# Side-chain swaps in a minibinder against a recombinase domain protein

The target is a resolvase/invertase-type recombinase catalytic domain-containing protein from Actinomycetes.

Target sequence: MKVGYARVSTIEQDAERQVARLLELGVPEDRIYSDVGFSGAKMTRTGLDNALAAVREGDTFVVPALDRLARNTEGALEVVRRLTDAGVIFQNGTTPYDPKDPMAKLFFTILAAVAEAEGGWISIRTREAMARPKVRAKLKGRRPKLTERQDESIAKHMAAGDLAVAEIAHMFNTSRTGVYRAVDRHNKRQPPKAGE

Starting binder sequence: SKEKIIKFLDELIDKYEKKVDAPYSERLDKFHEKLIEAFEEFDHNLSDYIEVLEEVLEFLKKDSEDYGEITKIMIEILEEFIKFVKKELKKE

Structure prediction before any mutation:
């Protein structure tokens, strides 16, 4: 049985396109999951977590394209590892990646190697960047105008807790103060929660 | 042959390791080991191997500006490696 997932933008037409693609790939409408986010920012993973909870051994987990699964190699590999552990076939568009297929094994082996190397380097670079006044001054001195969509993306990253505040600031080319201000702007735009 | 491809990859990784500091060279060593292991275990033809490498490269390039320097280096390594393997395929 097929379960479908896609990252979609806040643009309604994009969400409709991704749902249509998943329906064309044979995913039942009631087994389509999604998360809303923008390019260049991490989003919440509620839809992904629900999709991963819905799959069983022998099922096929379908995405319309790889860039609709995760923003980066690390995110994609986390999903693939969980699917492989569950005995689930990963399908990218029309191409299934069976865990027993040598082509799929090679693809994910190389991605795993990149992600492992990237993960360690990102940690080292972040520590070095924070210790150097020159780089710190550059981050402080840049003030791009954050859009409402960027404020929302920053707030979602802060809520998820999967990145340090400094990493989020770097990702959006802003300061730690800029991150907190973005969250405040986003929260002030939200209607008060009824019954909280 | 596999031996030629492995030798080229060894030389290619060594070339890039000379350009980087010790933390990066250690991580490139691990990347190298994984690439060699994956290539030796792959039992399909070179055309299939190239196809998989190009799919990996395409995925990585979509967000290369968000990656750290080590990932950009690995992308360059993969580009040069694919170019060499394609050259070897034409000889066969």
């Amino acid at each position: 049985m097929k379960v479908g997932y896609a990252r979609v933008s806040t643009i309604e037409q994009d969400a409709e396109r991704q749902v249509a693609r998943l329906l064309e790939l044979g995913v039942p409408e009631d087994r389509i999951y999604s998360d809303v986010g923008f390019s260049g920012a991490k989003m919440t993973r509620t839809g992904l977590d629900n999709a991963l909870a819905a799959v069983r051994e022998g099922d096929t987990f379908v995405v319309p394209a790889l860039d609709r699964l995760a923003r980066n190699t690390e995110g994609a590999l986390e999903v693939v590892r969980r699917l492989t552990d569950a005995g689930v076939i990963f399908q990218n568009g029309t191409t299934p990646y069976d865990p027993k297929d040598p082509m799929a094994k090679l693809f994910f082996t190389i991605l795993a190697a990149v992600a492992e190397a990237e993960g360690g380097w990102i940690s080292i670079r972040t520590r070095e960047a924070m210790a150097r006044p020159k780089v710190r001054a550059k981050l402080k001195g840049r003030r791009p105008k954050l859009t409402e969509r960027q404020d929302e993306s920053i707030a979602k990253h802060m809520a998820a807790g999967d990145l340090a505040v400094a990493e989020i600031a770097h990702m959006f080319n802003t300061s730690r103060t800029g991150v907190y201000r973005a969250v405040d702007r986003h929260n002030k735009r939200q209607p008060p929660k009824a019954g909280e | 042959s596999k031996e030629k491809i492995i030798k080229f990859l060894d030389e290619l990784i060594d070339k890039y390791e000379k350009k980087v500091d010790a933390p990066y060279s250690e991580r490139l060593d691990k990347f190298h080991e994984k690439l060699i292991e994956a290539f030796e275990e792959f039992d399909h033809n070179l055309s299939d191997y190239i196809e998989v490498l190009e799919e990996v490269l395409e995925f990585l390039k979509k967000d290369s500006e968000d990656y750290g320097e080590i990932t950009k280096i690995m992308i360059e390594i993969l580009e040069e490696f694919i170019k060499f393997v394609k050259k070897e395929l034409k000889k066969e």

All structures and effects on binding are computed, not measured, and reflect how a structure prediction model judges the interface.

## Design 1

The starting binder, the first template, receives E55->K and D63->T. E55 rests against target F107, while D63 has no lasting contact. The design is predicted to bind better and becomes the template.

The binder repositions, with K55 still on target F107 and T63 meeting target D67. Removing a negative charge near that aspartate may help, although neither swap is tested alone.

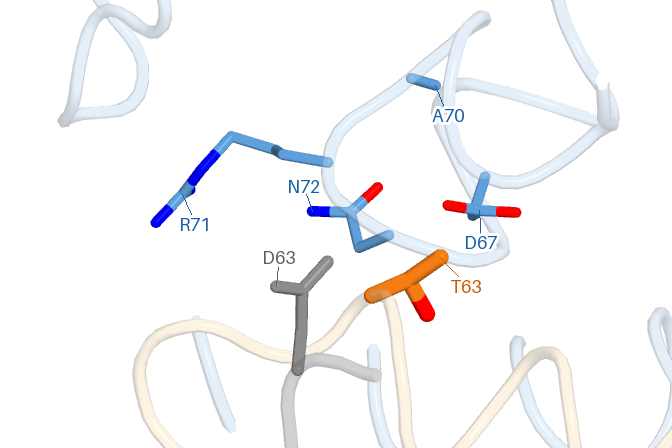
D63->T near target D67, A70, R71 and N72, with the old binder overlaid on the new pose (old side chain gray, new orange, target residues blue). In every panel, a dashed line is a polar contact in that particular model; only those that persist from model to model count as bonds in the text.

## Design 2

The swaps are D14->N, F59->Y, T63->Y and Y67->Q. F59 touches target L66, D67, N72, T73, A76 and L111, T63 touches target D67, and the others lack steady partners. Predicted affinity is about unchanged, so the template stays.

Y63 hydrogen-bonds to the backbone of target A70, while Y59 keeps only target L66, T73 and L111. Gain and loss may cancel.

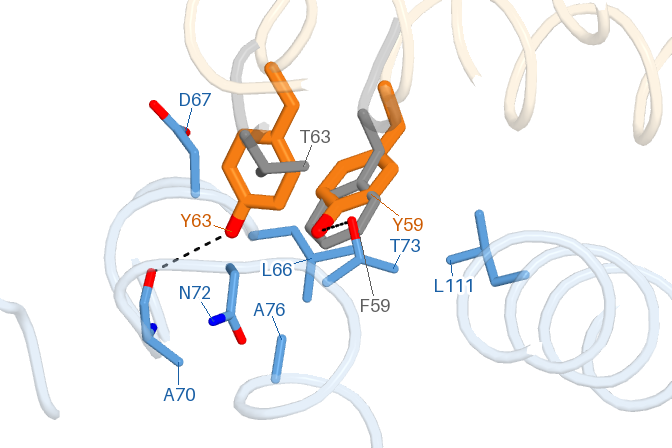
F59->Y and T63->Y among target L66, D67, A70, T73 and L111.

## Design 3

F42->W is paired with K72->A. Loop residue F42 lies against target P102, M103 and L106, and K72 makes no regular contact. The design ranks level with the template and is set aside.

W42 covers the same residues, so the larger ring apparently adds little here.

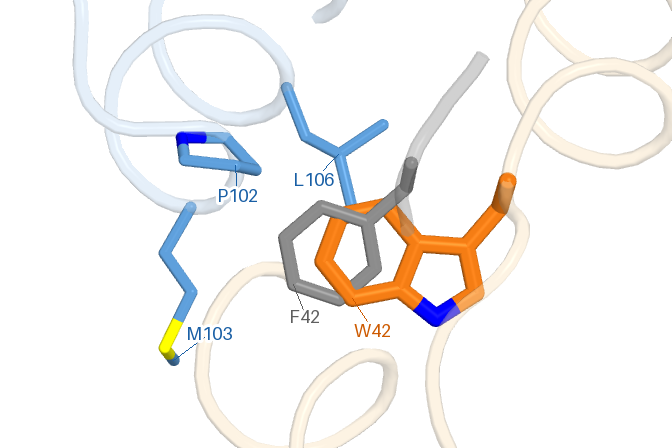
F42->W beside target P102, M103 and L106.

## Design 4

A22->L alters a helix 2 position with no target partner, and Y49->W replaces a helix 3 contact with target L106. Predicted binding is similar, and neither swap is kept.

W49 also reaches target I110, while L22 remains unengaged. The added contact brings no evident benefit.

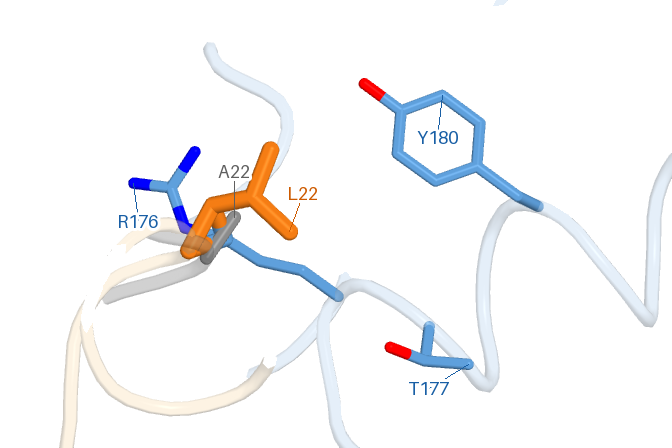
A22->L with target R176, T177 and Y180, the old binder overlaid on the new pose.

## Design 5

This design combines H32->R, Y67->P and M74->I. Of the old residues, only M74 in helix 4 engages the target, at V114 and A117. Predicted affinity increases, and all three swaps enter the template.

I74 retains target V114, P67 has no steady partner, and R32 meets target T177 despite the like charge of target R181 nearby. The binder resettles, and its K34 forms a salt bridge with target E116. The benefit may be indirect and cannot be assigned to one swap.

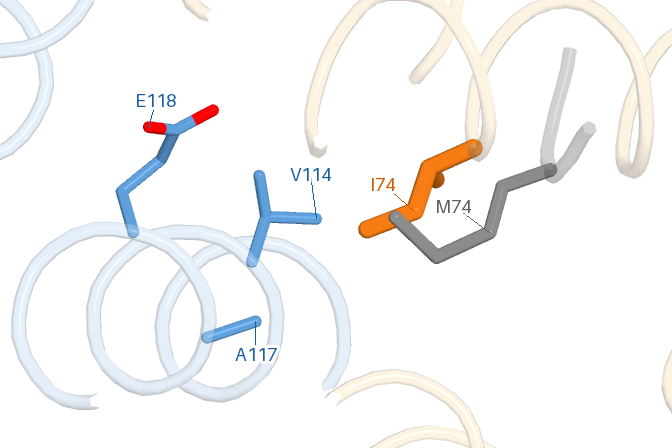
M74->I beside target V114, A117 and E118.

## Design 6

F42->T and F59->Y alter two aromatic contacts. F42 touches target L106, and F59 sits among target L66, A76, L77, V80, F107 and L111. The pair is predicted to destabilize the complex and is dropped.

T42 only grazes target L106, and Y59 exchanges several nonpolar partners for target D67 and T73. Reduced hydrophobic burial is a plausible cause, though Y59 is tolerated alongside the other swaps of design 2.

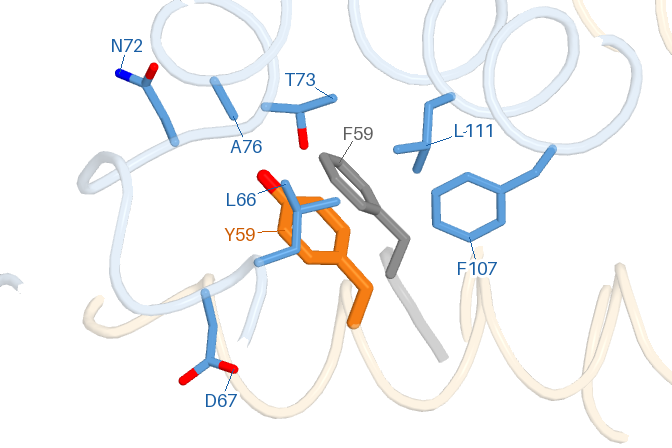
F59->Y among target L66, D67, T73, A76, F107 and L111.

## Design 7

The swaps are R32->Q, H44->D and V56->I. R32 contacts target T177, H44 brushes target P102 and M103, and V56 lies on target F107 and I110. The design ranks lower, leaving the template in place.

I56 adds target L111, but Q32 and D44 are disengaged, and binder K34 loses its salt bridge. These losses may outweigh the extra packing.

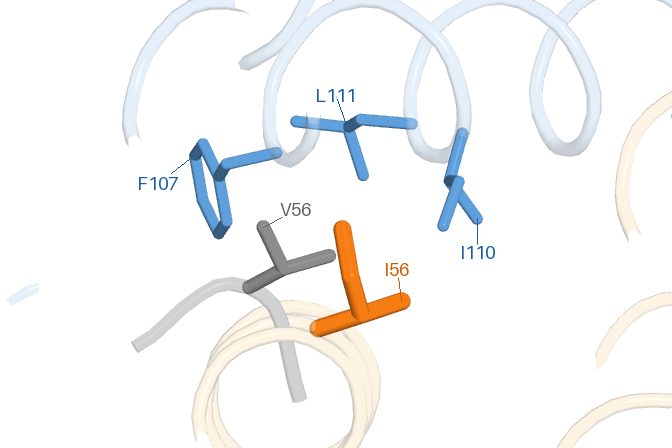
V56->I against target F107, I110 and L111.

## Design 8

S25->A, R32->N, E58->A and F59->I come together. S25 has no steady partner, R32 meets target T177, E58 meets target L66, and F59 occupies its hydrophobic patch. Predicted affinity decreases sharply, and the template stands.

N32 and A58 lose their contacts, and I59 no longer reaches target A76, L77 or V80. Isoleucine may be too short to replace the ring, though its effect is not isolated.

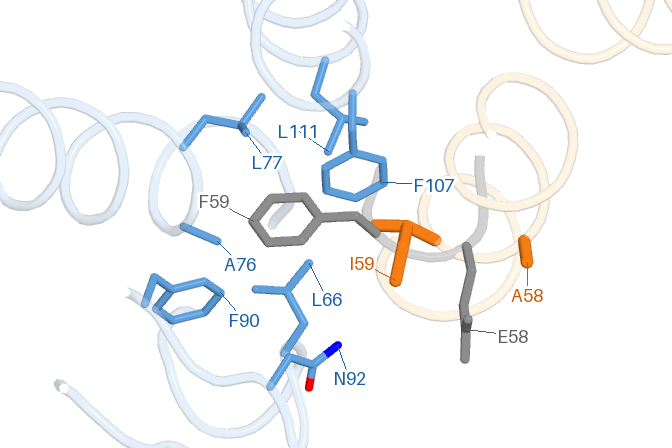
F59->I and E58->A near target L66, A76, L77, F107 and L111.

## Design 9

This design carries K34->L, F39->L, E65->P and T71->R. K34 touches target A113 and pairs with target E116, while T71 hydrogen-bonds to target E118. F39 and E65 skim target I110 and R71, respectively. The design is predicted to bind worse and is not retained.

Binder R71 gains a salt bridge to target E118, but L34 cannot form one, and binder F59 slips off target L77 and V80. The new ion pair may not make up for the disturbed packing.

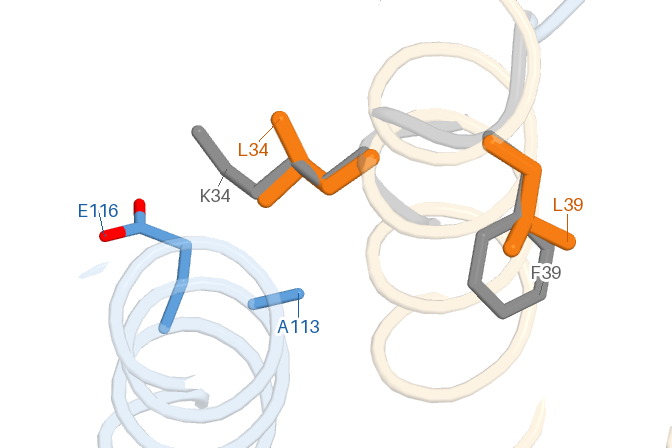
K34->L and F39->L with target A113 and E116, the old binder overlaid on the new pose.

## Design 10

F42->W returns, now with K55->T. F42 touches target L106, and K55 lies along target Y97 and F107. The swaps are predicted to stabilize the complex, and both are carried forward.

W42 spans target P102, M103 and L106, while T55 makes only light contacts. In the adjusted pose, binder E51 hydrogen-bonds to target T95, and binder V52 and L53 reach target I110. Since design 3 also contains W42 and gains nothing, any benefit probably depends on T55 or the newer template.

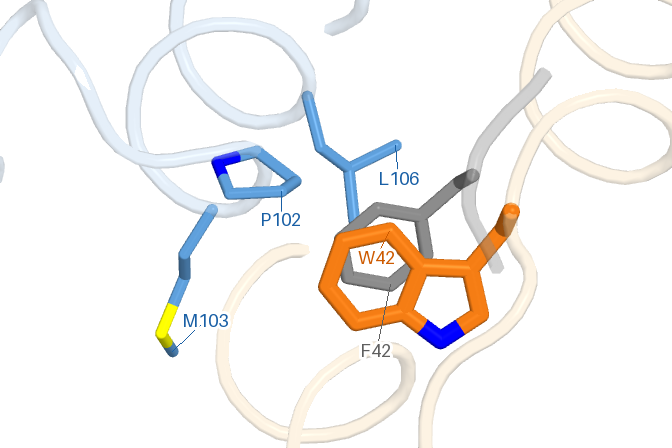
F42->W with target P102, M103 and L106, the old binder overlaid on the new pose.

## Design 11

The swaps are F31->I, W42->V, Y49->M and T55->W. F31 covers target A113, V114 and A117, W42 covers target P102, M103 and L106, Y49 shares target L106, and T55 is lightly engaged. The result ranks below the template and is discarded.

W55 gains packing with target Y97, M103 and F107. However, I31 keeps only target A117, V42 keeps only target L106, and M49 disengages. Thinner coverage of the target helix likely outweighs the gain.

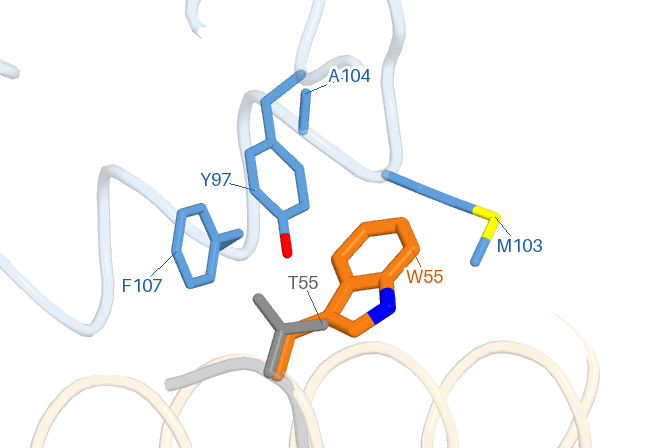
T55->W with target Y97, M103, A104 and F107, the old binder overlaid on the new pose.

## Design 12

F31->Q and W42->F change the rings lying near target V114 and L106, respectively. The design is predicted to bind far worse, so the template is unchanged.

F42 keeps the tryptophan's partners, whereas Q31 leaves target V114 and A117 and touches target A113 and E116. A polar amide probably suits this nonpolar surface poorly, although F42 may contribute.

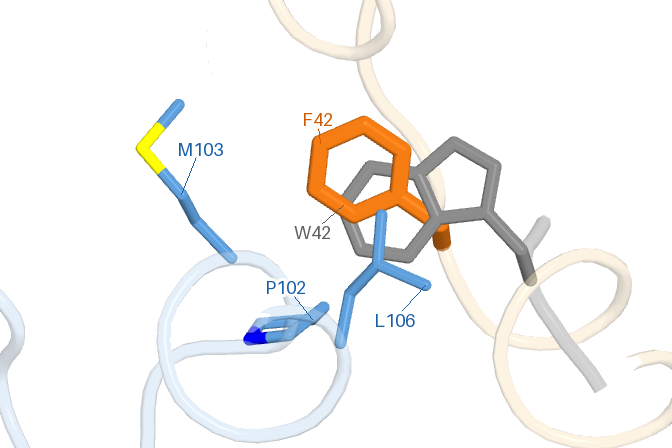
W42->F beside target P102, M103 and L106.

## Design 13

D48->E and Y49->F are neighbors in helix 3, where D48 touches target M103 and Y49 touches target L106. Predicted affinity decreases greatly, and neither is adopted.

Both new residues keep those partners, so local contacts do not explain the drop. The binder does move, losing its salt bridge to target E116 and its hydrogen bond to target T95, which may matter.

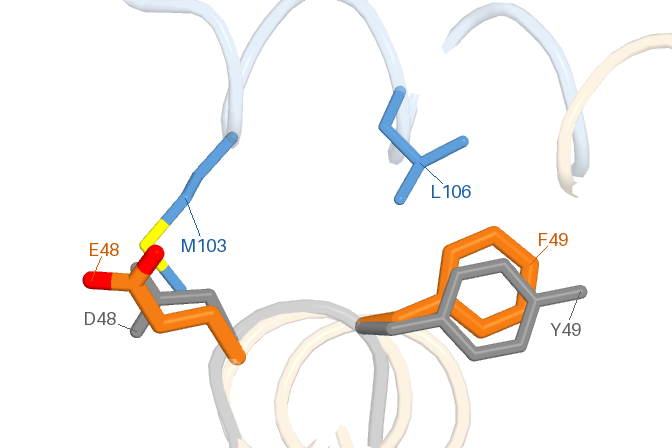
D48->E and Y49->F with target M103 and L106, the old binder overlaid on the new pose.

## Design 14

This design combines F31->Y, F59->I and L60->Q. F31 lies over target A113, V114 and A117, F59 contacts target L66, D67, N72, T73 and A76, and L60 meets target V114. It ranks far lower, and the template remains.

Y31 preserves its contacts, and Q60 hydrogen-bonds to target E118. I59 picks up target F107 but loses target D67, N72 and A76. As in design 8, the missing ring is a suspect, and placing glutamine against a valine may add to the cost.

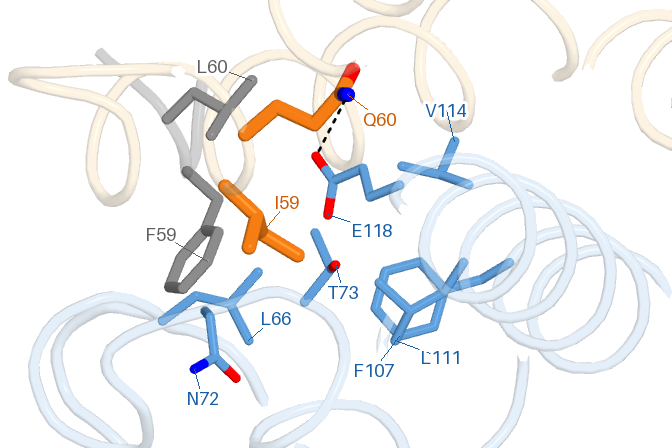
F59->I and L60->Q among target L66, T73, F107, V114 and E118.

## Design 15

The swaps are E26->K, F31->L, E51->F and V56->I. E26 has no regular partner, and F31 covers target A113, V114 and A117. E51 hydrogen-bonds to target T95 and touches target M103, while V56 rests on target F107 and I110. Predicted affinity increases, making this the template.

K26 stays unengaged, L31 keeps the ring's partners, F51 lies against target T95 and M103, and I56 extends to target L111 and V114. Broader hydrophobic contact may compensate for the loss of binder K34's salt bridge. I56 also appears in the lower-ranked design 7, so it does not guarantee a gain.

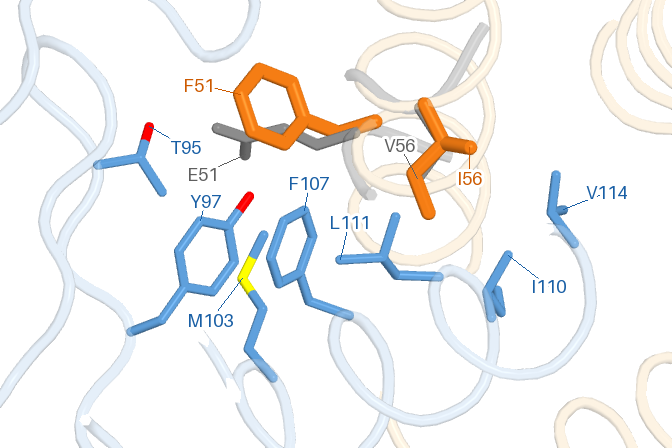
V56->I and E51->F near target T95, M103, F107, I110, L111 and V114.

## Design 16

K34->R, L35->I, H44->N and L53->K are introduced. K34 touches target A113, H44 touches target P102, and both leucines contact target I110. The design is predicted to bind worse and is not kept.

R34 forms a salt bridge with target E116, but I35 and N44 make only glancing contact, and K53 sits against target I110. Looser packing and a charge beside a nonpolar residue plausibly cost more than the bridge returns.

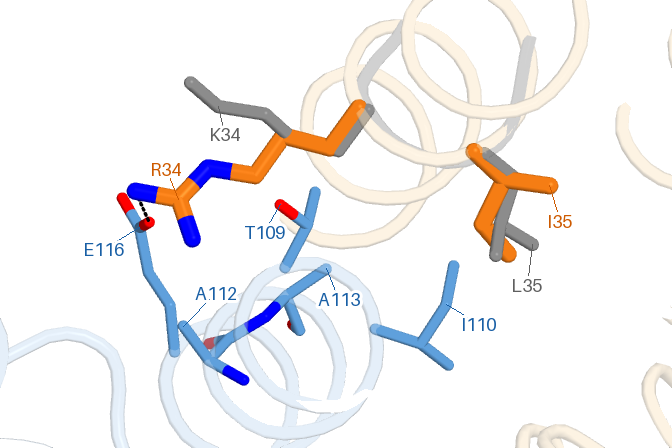
K34->R and L35->I with target I110, A113 and E116, the old binder overlaid on the new pose.

## Final design and target preferences

Design 15 is the best overall. It ranks far above the starting binder, and its interface is predicted with confidence.

Final binder sequence: SKEKIIKFLDELIDKYEKKVDAPYSKRLDKLREKLIEAFEEWDHNLSDYIFVLETILEFLKKTSEDPGEITKIIIEILEEFIKFVKKELKKE

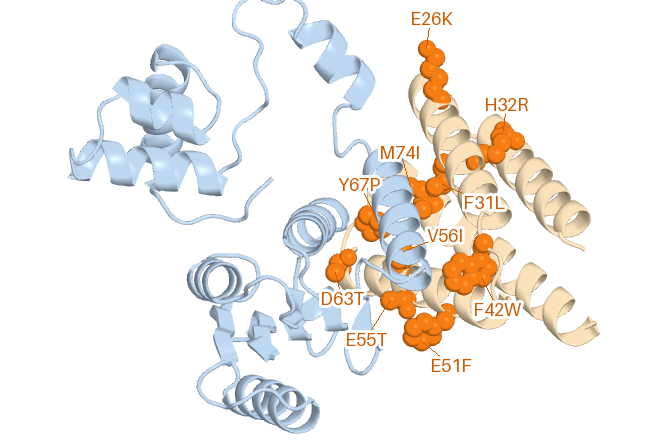
The final complex, with the target pale blue, the binder pale orange and side chains that differ from the start as orange spheres.

The predictions favor continuous nonpolar coverage of the target helix from P102 to E118. On the binder, this means an aromatic residue at 42, leucine or phenylalanine at 31, and aliphatic side chains at 35, 52, 53, 56 and 60. Phenylalanine is preferred at 59, facing target L66, T73 and A76, and is accommodated at 51. Polar contacts flank this core, linking binder E41 to target K105, and binder R27 and T71 to target E118.

Because the swaps come in groups, the cautions are inferences. The predictions disfavor small residues at binder position 42, isoleucine at 59, and polar or charged replacements at 31, 53 and 60. They also favor leaving binder D48 and Y49 intact, and preserving hydrophobic packing rather than trading it for an extra salt bridge or hydrogen bond.